Side-chain preferences of a minibinder against the Arf-GAP domain of GIT1

A tryptophan stood out in the binding site on the Arf-GAP domain of human ARF GTPase-activating protein GIT1. It lay on a largely nonpolar helical surface, bordered by loops and strands that carried basic side chains. A 68-residue minibinder was varied against this site, and each design was compared with the best so far, the baseline. Structures and outcomes alike were computed, so every verdict came from a model and none from an experiment.

Target sequence: MSRKGPRAEVCADCSAPDPGWASISRGVLVCDECCSVHRSLGRHISIVKHLRHSAWPPTLLQMVHTLASNGANSIWEHSLLDPAQVQSGRRKANPQDKVHPIKSEFIRAKYQMLAFVHKLPCRD

Starting binder: MNITERADSLVRIRLPFLKKLKAENGDNIPEEDKEEMRAFVHLALLLKKIYGVKLSEDDKEFIREVLQ

In the starting complex, binder helix 1 laid I3, L10, I13 and F17 along the target's helical surface between T59 and H78. Helix 2 gathered L43, L46 and L47 around target W76, while its E35 and E36 formed salt bridges with target R43 and K49, respectively.

The first design made the edit L43Y in helix 2, where the leucine had rested against target W76. Computed binding went up, and this became the baseline. The tyrosine met target S25, R26 and I45, and hydrogen-bonded to R26 and the backbone of H44 and I45. Its larger ring probably filled this edge of the site better.

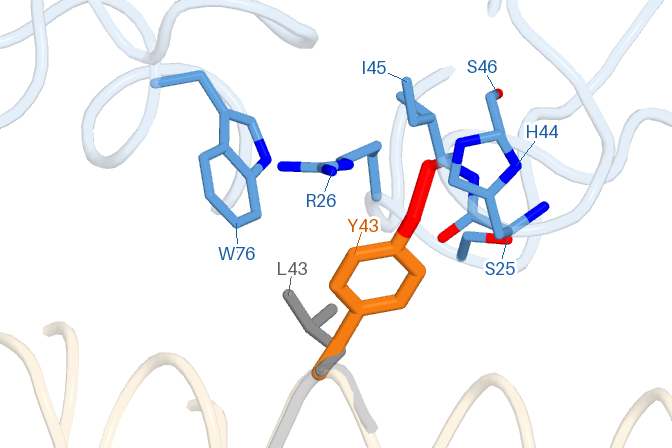
L43Y near target S25, R26, H44, I45 and W76, with the old side chain gray, the new one orange and target residues blue. Throughout, dashed lines are the polar contacts of just the one model drawn; the discussion ignores those that don't recur across predictions.

Y43F removed the hydroxyl from that tyrosine, which had bonded to target R26, H44 and I45. Predicted binding was essentially unchanged, and Y43 stayed. The phenylalanine settled against target W76 without those hydrogen bonds, suggesting that the aromatic ring mattered more than the hydroxyl.

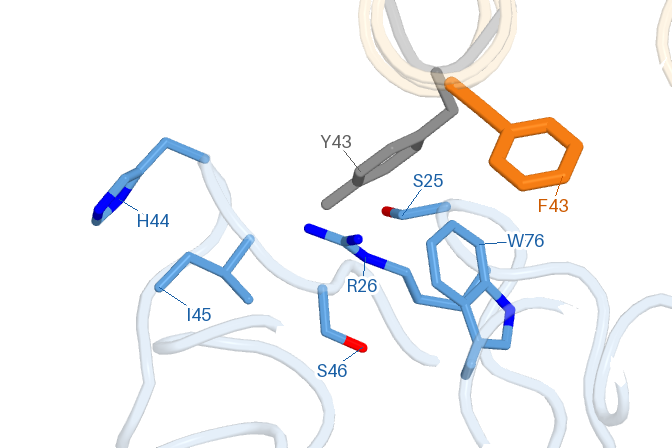
Y43F with target R26, H44, I45 and W76.

T4Y+E36S+Y43L+I50N altered both helices. T4 had lacked a steady partner, E36 had paired with target K49, Y43 had bonded to target R26, and I50 had grazed target L114, H118 and L120. Predicted binding was weaker, so the edits were dropped. The model could not place this binder reliably. Loss of the ring at position 43 plausibly contributed, given the earlier comparison with leucine.

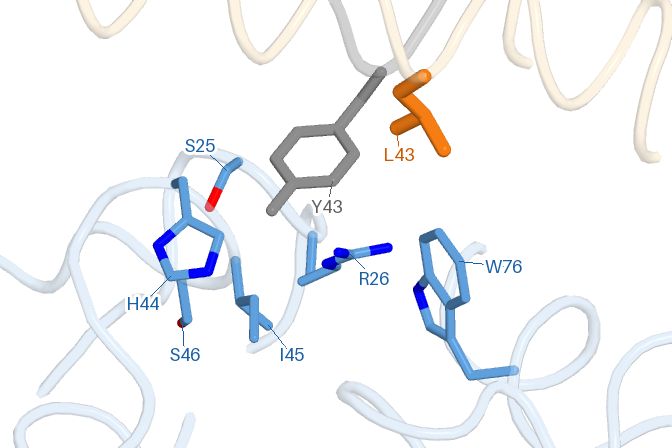
Y43L beside target S25, R26, I45 and W76.

In helix 1, R6Y replaced an arginine that lay against target G71 and I75 and hydrogen-bonded to S74. Computed binding fell sharply, and R6 was retained. No dependable pose emerged, but a rigid ring may have been a poor substitute for a flexible hydrogen-bond donor.

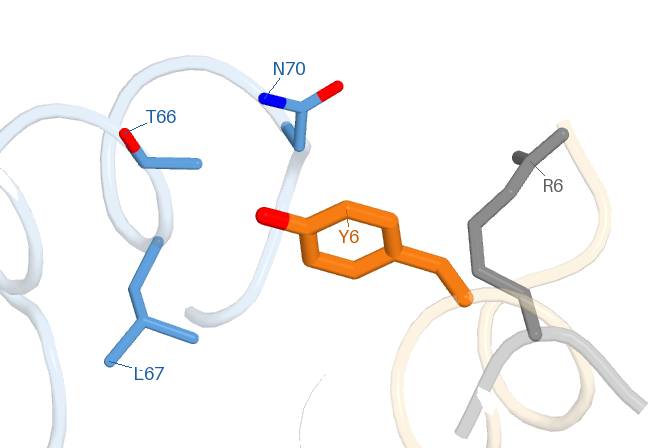
R6Y near target T66, L67 and N70, with the old binder laid onto the new pose.

R6Y+F40W repeated that edit and enlarged a helix 2 phenylalanine that touched target I24, L60 and M63. Computed binding went down, leaving the baseline in place. Y6 bonded to the backbone of target N70 and G71 but not to S74, while W40 additionally reached target V64 and L67. Because the loss was smaller than with R6Y alone, the tryptophan's broader nonpolar contact may have partly compensated.

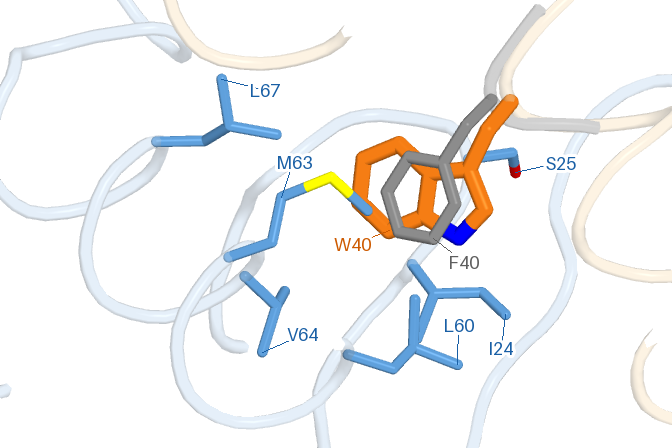
F40W among target I24, L60, M63, V64 and L67.

E24Y exchanged a helix 1 glutamate that hydrogen-bonded to target T59. The result was weaker predicted binding, and E24 was kept. The tyrosine leaned on target P58 instead, and binder I3, R6 and R14 each lost some packing. New polar contacts elsewhere apparently did not repay these losses.

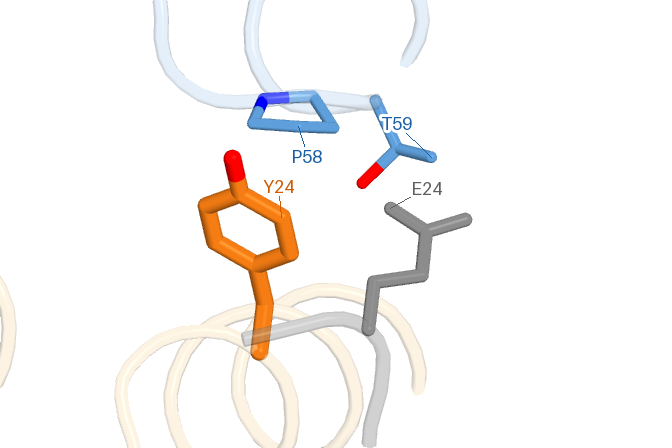
E24Y next to target P58 and T59.

Near the start of helix 1, I3Y replaced an isoleucine nestled among target I75, H78 and H118. Predicted binding weakened, and the edit was set aside. The pose was too uncertain to explain why, although the ring may have been too bulky for that niche.

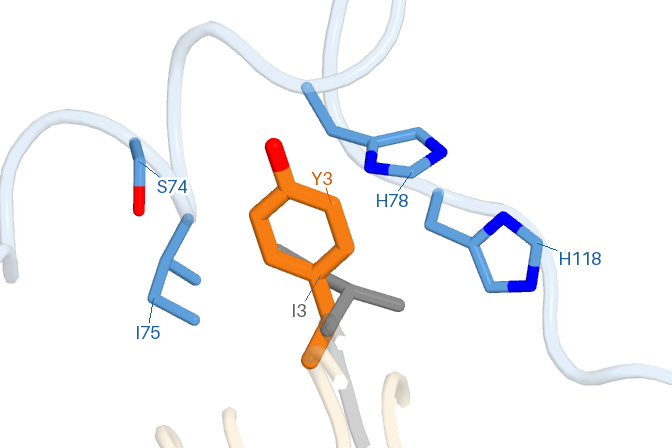
I3Y with target S74, I75, H78 and H118.

Y43L+K49D changed the tyrosine beside target R26 and a helix 2 lysine with no regular partner. Computed binding declined, and neither edit was adopted. L43 returned to target W76, and D49 formed a salt bridge with target R123. That charge pair seemingly could not offset the missing aromatic ring.

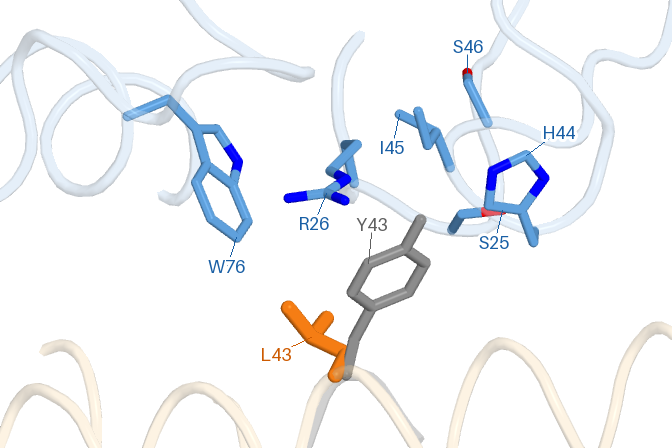
Y43L near target R26, H44, I45 and W76.

In T4Y+F40A+L46F+I50N, the replaced T4 and I50 had made little or no contact, whereas F40 had touched target I24, L60 and M63, and L46 had touched target W76 and L114. Predicted binding was far stronger, and all four edits entered the baseline. Y4 hydrogen-bonded to target H118, F46 kept the leucine's partners, and A40 and N50 had no steady contacts. Binder R14 also gained bonds to the backbone of target I24 and S25. Aromatic packing against W76 and the bond to H118 were plausible contributors, but no edit was tested alone.

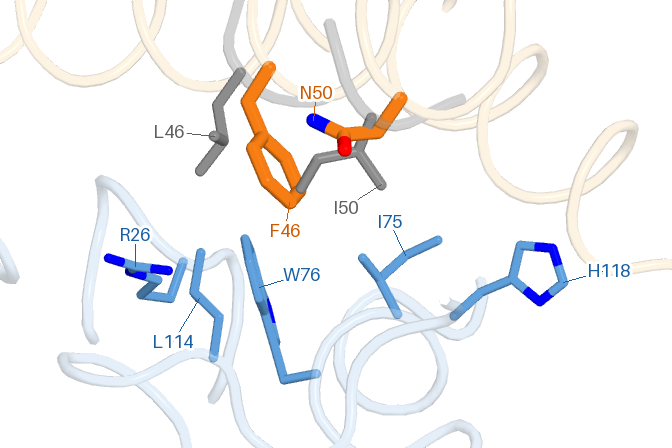
L46F+I50N with target I75, W76, L114 and H118.

E32Y changed a helix 2 glutamate that had no consistent contact with the target. Computed binding held about level, so the baseline stood. The tyrosine only brushed target K49, probably burying too little surface to matter.

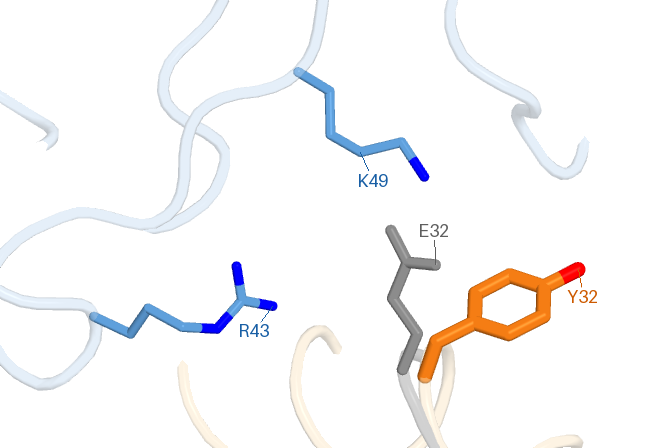
E32Y near target R43 and K49.

E36S+K49D shortened the glutamate that touched target I24, I47 and L60 and paired with target K49, and reversed the charge of the binder's own unengaged K49. Computed binding rose, and both edits were carried forward. S36 touched only target I24, and D49 skimmed target L120. These contacts did not explain the gain, though the salt bridge at position 36 was evidently dispensable here.

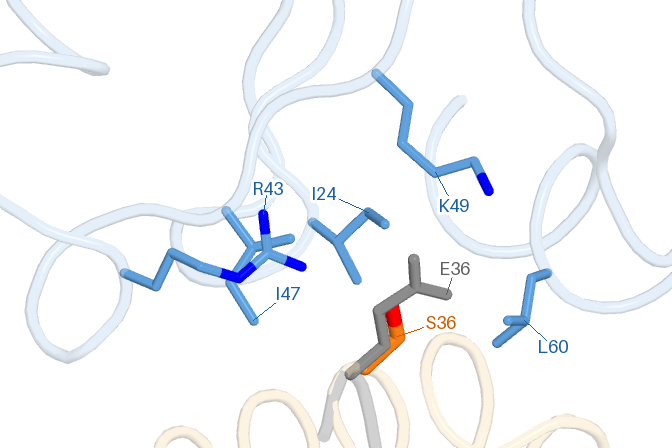
E36S among target I24, I47, K49 and L60.

A7W+S36M enlarged two small residues: a helix 1 alanine in faint contact with target I75, and the serine against target I24. Predicted binding was much weaker, and the pair was discarded. W7 pressed on target S74 and I75, and M36 reached target I24, K49 and L60. Meanwhile binder I3 left target I75, and Y4 and R6 lost hydrogen bonds to target H118 and N70, respectively. The tryptophan may have displaced the start of helix 1, although its effect could not be separated from the methionine's.

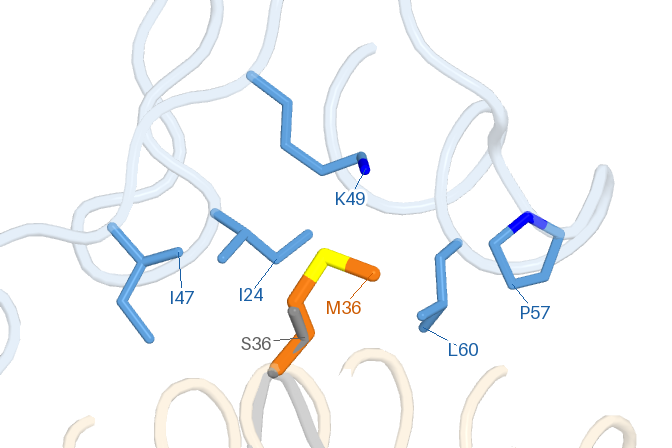
S36M with target I24, K49 and L60.

L18V trimmed a helix 1 leucine lying against target M63. There was no appreciable change in computed binding, and L18 remained. The valine scarcely reached M63, so that contact was perhaps minor, or was balanced by new bonds from binder R14 to the target backbone.

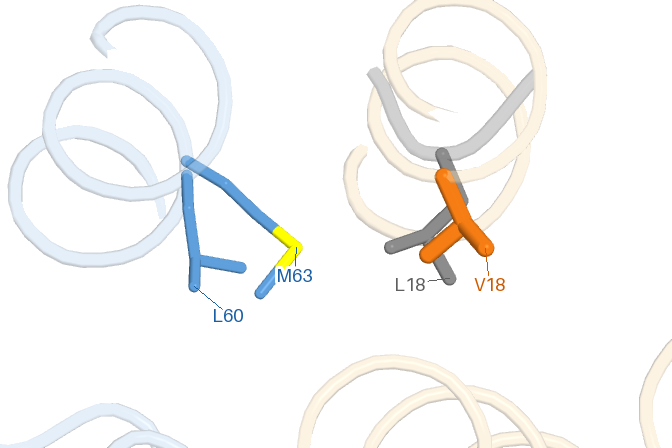
L18V beside target L60 and M63.

R14I replaced a helix 1 arginine whose steady contact in the baseline was target L67. Predicted binding strengthened, and the edit was kept. The isoleucine also touched L67, while binder A40 came against target M63. A compact nonpolar side chain probably suited this hydrophobic patch better than a partly buried charge.

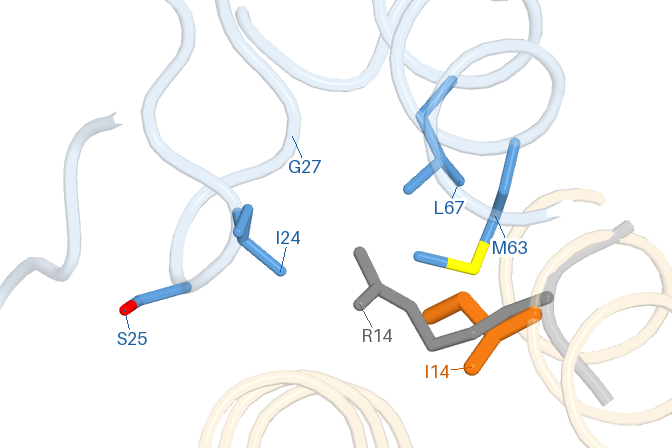
R14I near target I24, S25, M63 and L67.

This last design was the best overall. It carried T4Y+R14I+E36S+F40A+L43Y+L46F+K49D+I50N, had a confidently modelled interface, and showed far stronger predicted binding than the start.

Final binder: MNIYERADSLVRIILPFLKKLKAENGDNIPEEDKESMRAAVHYALFLKDNYGVKLSEDDKEFIREVLQ

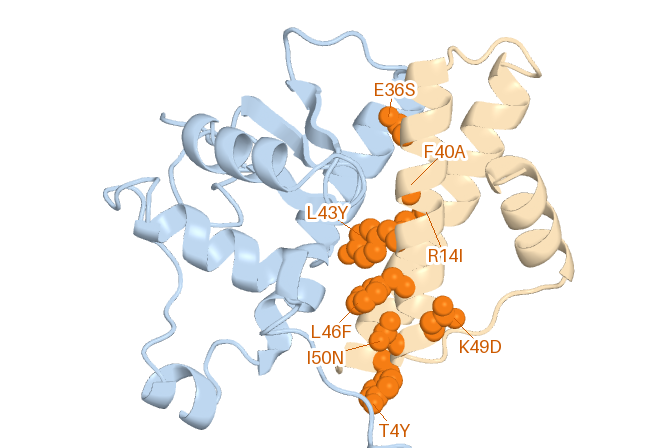
The whole final complex, with the target pale blue, the binder pale orange and side chains that differ from the start as orange spheres.

Taken together, the predictions favored a binder with a nonpolar stripe of I3, L10, I13, I14 and F17 along target M63, L67 and I75. Hydrogen bonds flanked it, from binder R6 to target N70 and S74 and from E24 to target T59. On helix 2 they favored an aromatic residue at position 43, either tyrosine or phenylalanine, near target R26 and W76. Binder Y4, F46, D49, N50 and small residues at 36 and 40 were supported only in combination, while acidic residues at 32, 33 and 35 complemented target K49 and R43 in the final model. The choices to avoid were tyrosine at 3, 6 or 24, arginine at 14, leucine at 43, and added bulk at 7 and 36 together.